The target was TusB, a subunit of a sulfur transfer complex from Buchnera aphidicola, and the binder was a helical miniprotein of 83 residues.

Target sequence: MLHILLHSPYKISIKSLLSLSSETDDLVCIQDGVILGIKNNIYFKKIHFFFKIIYFLEDDLYARGLYKFILKSDKIIDYNCFVKLTAKHKKSITW

Starting binder sequence: SSEDEDDEYDTPKVKRVRRKLRKLMKKIIRRHKSKEIKRLLRELESGPITNRQQRRLIRKVGIEIEEEDDLDELKELMDDLMQ

Structure prediction before any mutation:
């Protein structure tokens, strides 16, 4: 299943996100969700434990001035990759 | 089937890992004071479990606790026991 994080991790129930995840699920962060990927985000390490891969939409990082603050190891994707990712999974849930 | 049989077959290294694990579990229980955490940790401690069951239980503990270092140490100690 694909989880799509639209809202800041500070504005959602992290417990609910983790509880609905399985070890094979991916997370893609778009809009304000890209804040998860900046250096020293307090939620990143814990959320990363629960998801197979975490992706960050490049356009939304640029729009928020966050690209230079993202970790080098983060998987940054463009919009075409995002569309393919949503098509790859049978189910998705938004946060 | 019994705690005595497990202790009888344990190497010195396994006994040391079990002691560290028990100390860590008591720390987590004391800090969080949660019936669910206590039950999950007791299930991890009390018997032979499969690797899949171990991962599932550690995930459930991880949902409830905030200390990421404690979760990492719990996973490391459990992995050491399963080897």
């Amino acid at each position: 299943m694909l989880h799509i994080l639209l809202h800041s991790p500070y504005k959602i129930s992290i417990k609910s996100l983790l509880s609905l995840s399985s070890e094979t699920d991916d997370l893609v962060c778009i809009q304000d969700g890209v804040i998860l990927g900046i250096k020293n985000n307090i939620y990143f390490k814990k959320i990363h434990f629960f998801f197979k891969i975490i992706y960050f939409l490049e356009d939304d990082l640029y729009a928020r001035g966050l690209y230079k603050f993202i970790l080098k190891s983060d998987k940054i994707i463009d919009y075409n990759c995002f569309v393919k990712l949503t098509a790859k999974h049978k189910k998705s849930i938004t946060w | 089937s019994s705690e005595d049989e497990d202790d009888e077959y344990d190497t010195p290294k396994v006994k040391r890992v079990r002691r560290k694990l028990r100390k860590l579990m008591k720390k987590i229980i004391r800090r969080h004071k949660s019936k669910e955490i206590k039950r999950l940790l007791r299930e991890l401690e009390s018997g032979p479990i499969t690797n899949r069951q171990q991962r599932r239980l550690i995930r459930k503990v991880g949902i409830e606790i905030e200390e990421e270092d404690d979760l990492d140490e719990l996973k490391e100690l459990m992995d050491d026991l399963m080897q």

The site on TusB comprised Lys15, Leu18, Ser19, Lys45, Lys46, Phe49 and Phe50 in helices, and Ser21, Ser22 and Glu23 in a loop. The binder faced it with its fourth and fifth helices and the loop between them. All structures and binding outcomes described here were computed, and none was measured experimentally. Each mutant was made from, and compared with, the best design so far, called the template.

The first mutant, p.Lys38Gln, altered a third-helix lysine that had no stable contact with TusB. Computed binding was essentially unchanged, and the edit was not retained. The glutamine made no stable contact either.

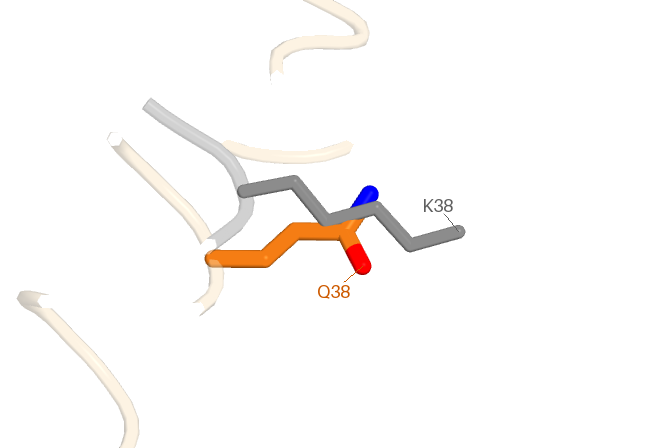
The p.Lys38Gln edit, with no target residue near enough to draw; close-ups show the old side chain in gray, the new one in orange and target residues in blue. These views use one predicted model apiece and draw its polar contacts as dashes; some don't hold up in repeat predictions, and the text doesn't count them.

In p.Arg59Phe, the replaced fourth-helix arginine had hydrogen-bonded to the target's Ser21 and to the backbones of Ser21 and Phe50, while lying against Ser22, Glu23 and Phe50. The result was a predicted gain, and this mutant became the template. The ring gave up the hydrogen bonds but kept the packing and reached target Phe49. Binder Leu71 also settled against target Lys45 and Lys46, although binder Asp69 lost its salt bridge to Lys45. Added nonpolar contact may have outweighed the polar losses in this background.

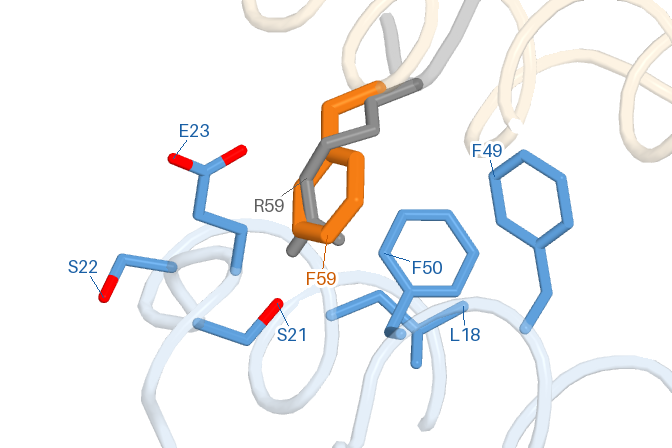
The p.Arg59Phe edit with target Leu18, Ser21, Ser22, Glu23, Phe49 and Phe50.

The mutant p.Ile58Phe + p.Phe59Val + p.Ile63Phe changed three fourth-helix residues. Ile58 had grazed target Phe49, Phe59 had spanned the target's loop and both phenylalanines, and Ile63 had rested on Lys15, Leu18, Ser19 and Phe50, with a backbone hydrogen bond to Lys46. Computed binding went down, and the template stood. No reliable pose emerged, so neither the new contacts nor the responsible edit could be identified.

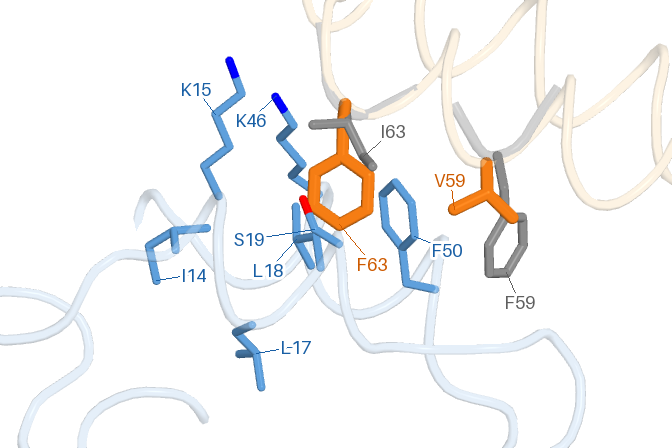
The p.Ile63Phe and p.Phe59Val edits, overlaid on the template's pose, near target Lys15, Leu18, Ser19, Lys46 and Phe50.

The combination p.Phe59Trp + p.Ile63Met + p.Lys75Leu revisited two of those positions and replaced a fifth-helix lysine that lay on target Phe49. It was expected to be a weaker binder and was set aside. Trp59 reached target Ser21 but left Phe49, Met63 kept only Ser19 and Phe50, and Leu75 stayed on Phe49. Binder Glu64 lost its salt bridge to target Lys15, and the bridge to target Glu23 passed from binder Arg55 to Arg56. Poorer packing around position 63 was a plausible cause, though not an isolated one.

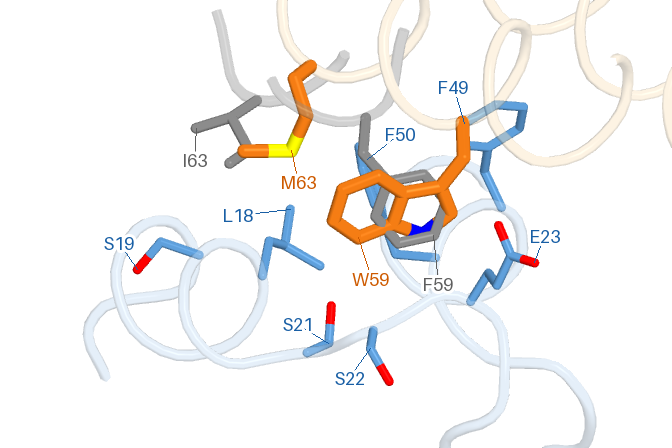
The p.Phe59Trp and p.Ile63Met edits with target Leu18, Ser19, Ser21, Ser22, Glu23, Phe49 and Phe50.

The edit p.Leu74Gln placed a polar amide where a fifth-helix leucine had touched target Phe49. It was predicted to weaken binding greatly and was dropped. The complex could not be modelled with confidence. Glutamine probably suited the aromatic surface poorly, since its amide needs hydrogen-bond partners when buried.

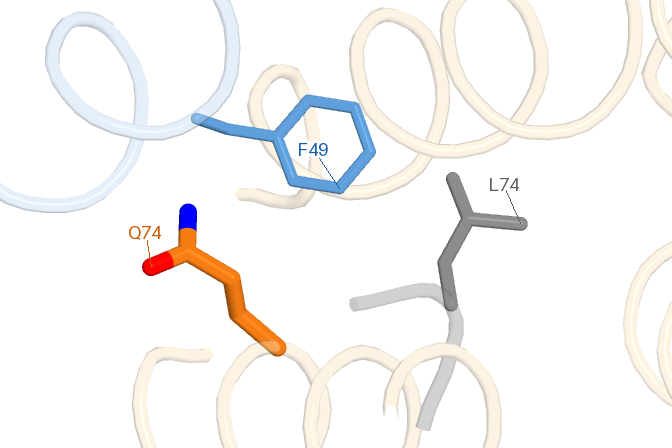
The p.Leu74Gln edit, overlaid on the template's pose, beside target Phe49.

In p.Ile58Ala + p.Glu64Arg + p.Leu74Val, two neighbors of target Phe49 were shortened, and the glutamate paired with target Lys15 had its charge reversed. A large predicted loss followed, leaving the template in place. Again there was no dependable pose. Thinner cover over Phe49 and repulsion from Lys15 could each have contributed.

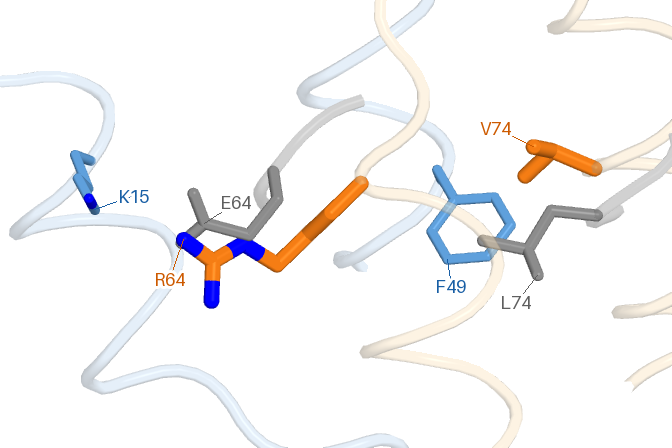
The p.Glu64Arg and p.Leu74Val edits, overlaid on the template's pose, with target Lys15 and Phe49.

With p.Leu74Ala, the leucine on target Phe49 was cut back to a methyl group. This was expected to reduce affinity and was not kept. Ala74 hardly reached the ring, and binder Phe59 lost contact with it too. Taken with the larger predicted loss for glutamine, this suggested that position 74 needed both nonpolar character and sufficient length.

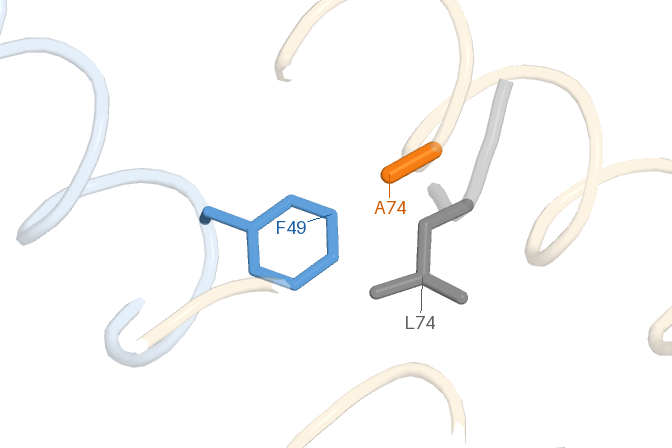
The p.Leu74Ala edit beside target Phe49.

The edit p.Gly62Ala added a methyl group in the fourth helix, where glycine had only brushed target Lys46 and Phe50. Computed binding went up, and the mutant became the template. Ala62 nestled against target Phe49 and Phe50, and binder Ile58 and Met78 now packed against Phe49, although binder Phe59 left Ser22. The methyl probably filled a small gap beside the rings, and alanine's greater helix propensity may also have helped.

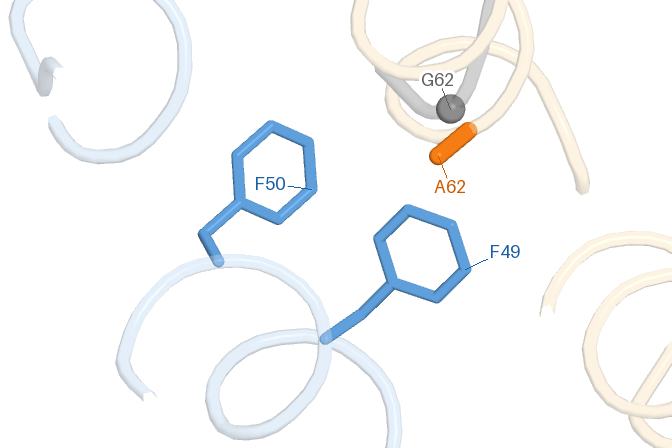
The p.Gly62Ala edit with target Phe49 and Phe50.

The mutant p.Lys38Gln + p.Gln53Glu + p.Phe59Arg changed two residues without stable target contacts, along with the phenylalanine then touching target Glu23, Phe49 and Phe50. It was expected to be a much stronger binder and was adopted as the template, with Ala62 retained. Arg59 recovered its original hydrogen bonds and packing, while Gln38 and Glu53 made no lasting contact with TusB. Since arginine had earlier been bettered by phenylalanine, it may have worked best alongside Ala62. An indirect effect of the other edits was also possible, so none could be credited alone.

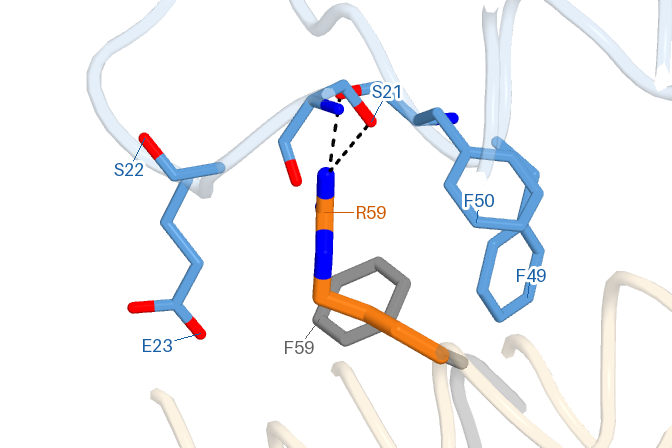
The p.Phe59Arg edit with target Ser21, Ser22, Glu23, Phe49 and Phe50.

In p.Ala62Asn, the methyl lying against target Phe49 and Phe50 gave way to a larger, polar group. Computed binding fell sharply, and alanine was kept. No credible pose was obtained. The space that accepted a methyl was probably too tight or too hydrophobic for an amide.

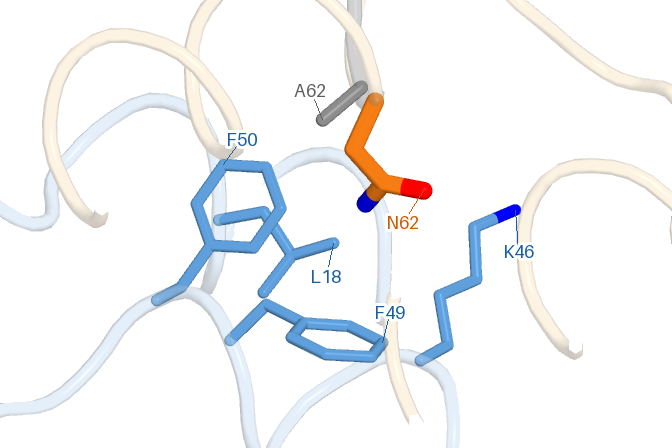
The p.Ala62Asn edit with target Leu18, Lys46, Phe49 and Phe50.

The edit p.Glu64Trp replaced the fourth-helix glutamate that formed a salt bridge with target Lys15. The outcome was a predicted loss, and the template was unchanged. Trp64 lay against the lysine, while binder Arg59 lost its hydrogen bond to the backbone of target Phe50. Aromatic contact apparently did not compensate for the missing charge pair.

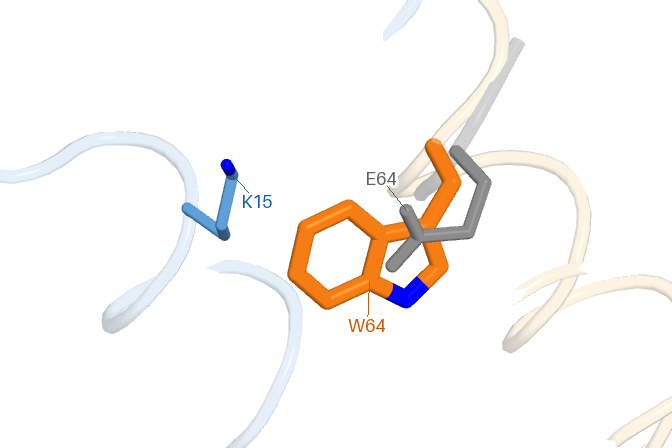
The p.Glu64Trp edit beside target Lys15.

The combination p.Arg59Pro + p.Glu64Arg + p.Met78Leu replaced the arginine bonded to the target's loop, the partner of target Lys15, and a fifth-helix methionine on target Phe49. It was expected to reduce affinity severely and was discarded. Pro59 touched only target Phe49 and Phe50, Arg64 merely skimmed Lys46, and Leu78 remained on Phe49. Binder Ala62 left Phe50 and Ile63 left Lys15 and Leu18, while binder Glu68 and Leu71 met target Ile42. The binder seemed to have shifted, perhaps because proline distorted the helix or Arg64 was repelled by Lys15.

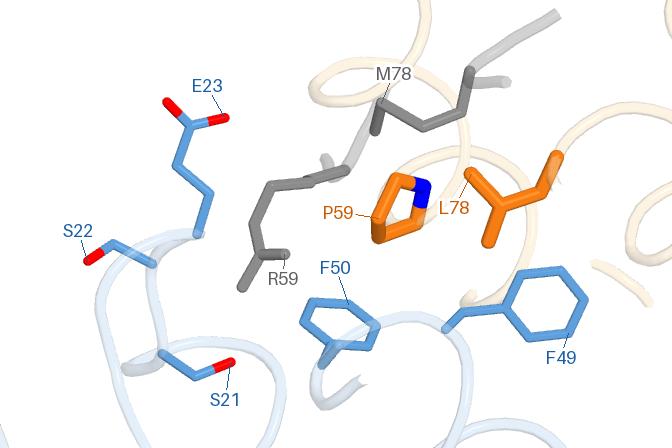
The p.Arg59Pro and p.Met78Leu edits with target Ser21, Ser22, Glu23, Phe49 and Phe50.

With p.Ile63Glu, an acid replaced the isoleucine seated among target Lys15, Leu18, Ser19 and Phe50. The mutant was expected to be a far weaker binder and was not carried forward. Glu63 kept the backbone hydrogen bond to target Lys46 but packed only against Phe50, and binder Glu64 lost its bridge to Lys15. Despite the nearby lysines, this spot appeared to need hydrocarbon, probably because a carboxylate is costly to strip of water.

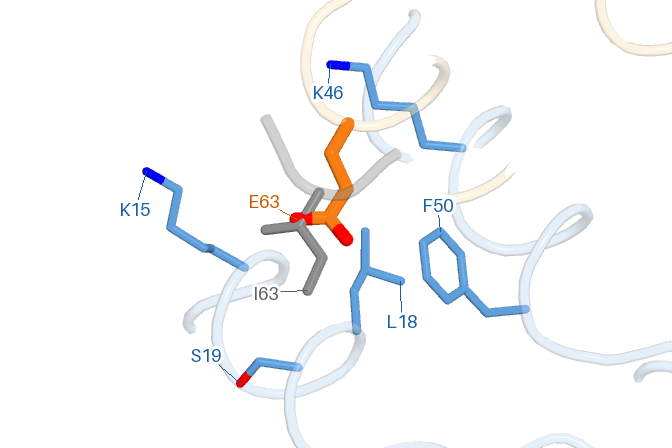
The p.Ile63Glu edit with target Lys15, Leu18, Ser19, Lys46 and Phe50.

The mutant p.Ala62Gly + p.Ile63Met + p.Ile65Val altered the alanine on the target's phenylalanines, the adjacent isoleucine on target Leu18, and a loop residue whose backbone bonded to target Lys46. Computed binding went down, and the template was retained. All three new residues had backbone hydrogen bonds to Lys46, but Gly62 lacked the aromatic packing and Met63 missed target Ser19. Binder Ile58 and Met78 left target Phe49, and the bridge from binder Glu64 to Lys15 broke. The changes at Phe49 mirrored those seen when alanine was introduced, which implicated the glycine without clearing the other edits.

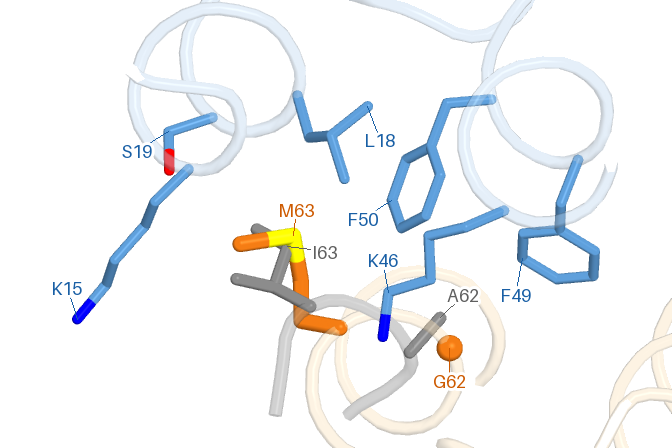
The p.Ile63Met and p.Ala62Gly edits with target Lys15, Leu18, Ser19, Lys46, Phe49 and Phe50.

The edit p.Lys27Arg exchanged basic residues at a second-helix position with no persistent target contact. Predicted binding stayed about level, and lysine was kept. The arginine likewise remained clear of TusB and preserved the charge.

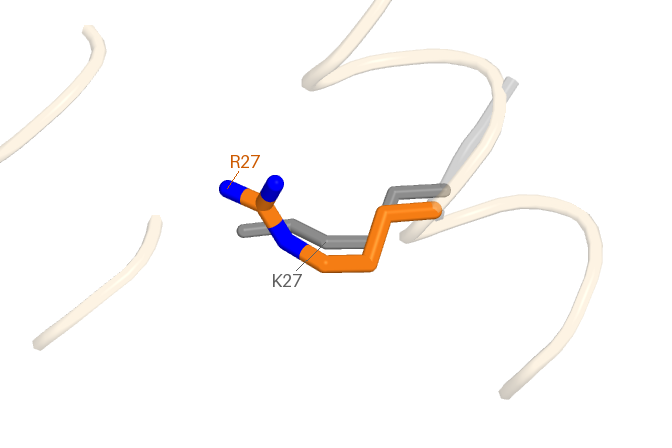
The p.Lys27Arg edit, with no target residue within drawing range.

In p.Lys75Phe, a ring replaced the fifth-helix lysine lying along target Phe49. This brought a large predicted loss and was not adopted. Phe75 touched target His48 as well as Phe49, but binder Ala62 came off Phe50. Binder Arg59 lost hydrogen bonds to the Ser21 side chain and Phe50 backbone, gaining one to the Phe49 backbone. The rigid ring may have levered the binder out of position, gaining local contact at the expense of the fourth helix.

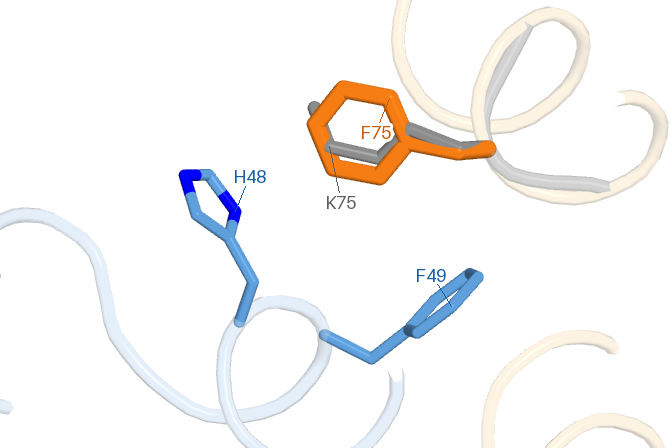
The p.Lys75Phe edit with target His48 and Phe49, the old binder being overlaid on the new pose.

The combination p.Arg59His + p.Leu71Gly + p.Lys75Leu replaced the arginine at the target's loop, a fifth-helix leucine resting on target Lys45, Lys46 and Phe49, and the lysine on Phe49. It was predicted to weaken binding drastically, and the template stood. The pose was too uncertain to yield contacts. Histidine lacks arginine's reach, and glycine removes packing and destabilizes helices, but these effects could not be separated.

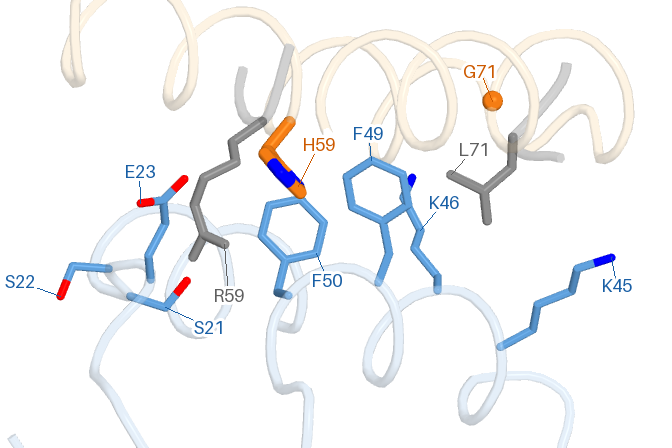
The p.Arg59His and p.Leu71Gly edits, overlaid on the template's pose, with target Ser21, Ser22, Glu23, Lys45, Lys46, Phe49 and Phe50.

The edit p.Glu64Val put a short hydrophobic side chain in place of the glutamate paired with target Lys15. Computed binding declined, and glutamate was kept. Val64 made only glancing contact with target Lys46, and binder Arg59 again lost its bond to the Phe50 backbone. Similar results with tryptophan and valine pointed to the missing charge as the likely cause.

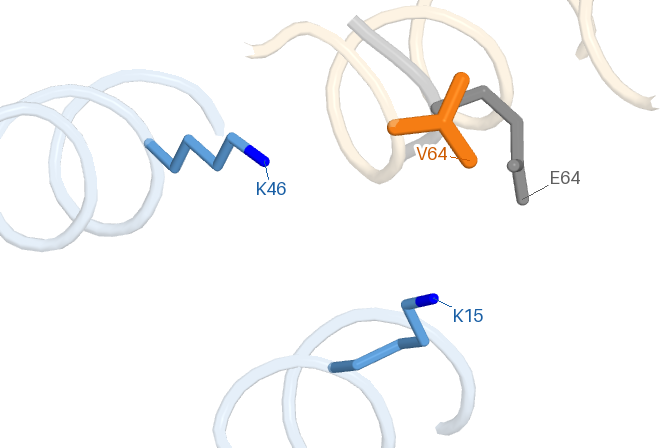
The p.Glu64Val edit with target Lys15 and Lys46.

The best design overall was p.Lys38Gln + p.Gln53Glu + p.Gly62Ala relative to the start, with position 59 back at arginine. Its interface was modelled with confidence, and it was expected to be a much stronger binder than the starting design.

Final binder sequence: SSEDEDDEYDTPKVKRVRRKLRKLMKKIIRRHKSKEIQRLLRELESGPITNREQRRLIRKVAIEIEEEDDLDELKELMDDLMQ

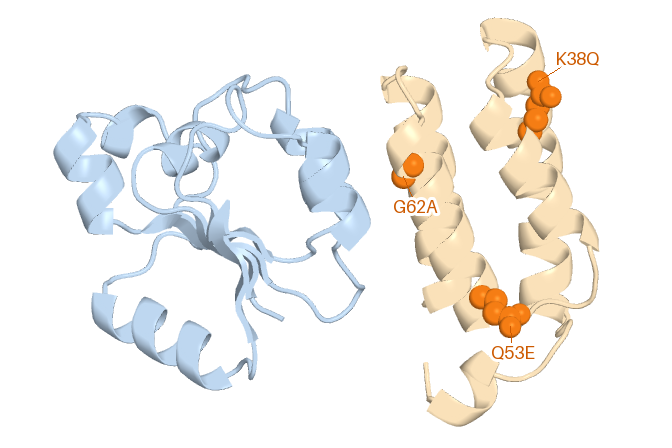
The final complex, with the target in pale blue, the binder in pale orange and side chains differing from the start as orange spheres.

The predictions favored a close nonpolar fit around the target's Phe49 and Phe50. In the binder, this meant a small alanine at 62, a full-length leucine at 74, and isoleucine at 63 reaching toward target Leu18. Binder Ile58, Leu71 and Met78 completed the cover over Phe49, though they were never varied alone, and flexible lysine was preferred to phenylalanine at 75.

Around this core, the favored design held complementary polar groups. Binder Glu64 paired with target Lys15, Glu68 and Asp72 with Lys45, and Arg55 with Glu23, although only the first pairing was tested directly. The binder backbone at 63 and 65 bonded to target Lys46. Arg59 bonded to target Ser21 and the Phe50 backbone in the best design, but phenylalanine had been preferred there before the other edits were made. The predictions disfavored the polar side chains tried at 62, 63 and 74, truncation at 74, loss of the acid at 64 and an aromatic ring at 75, and they were indifferent to conservative single edits away from the interface.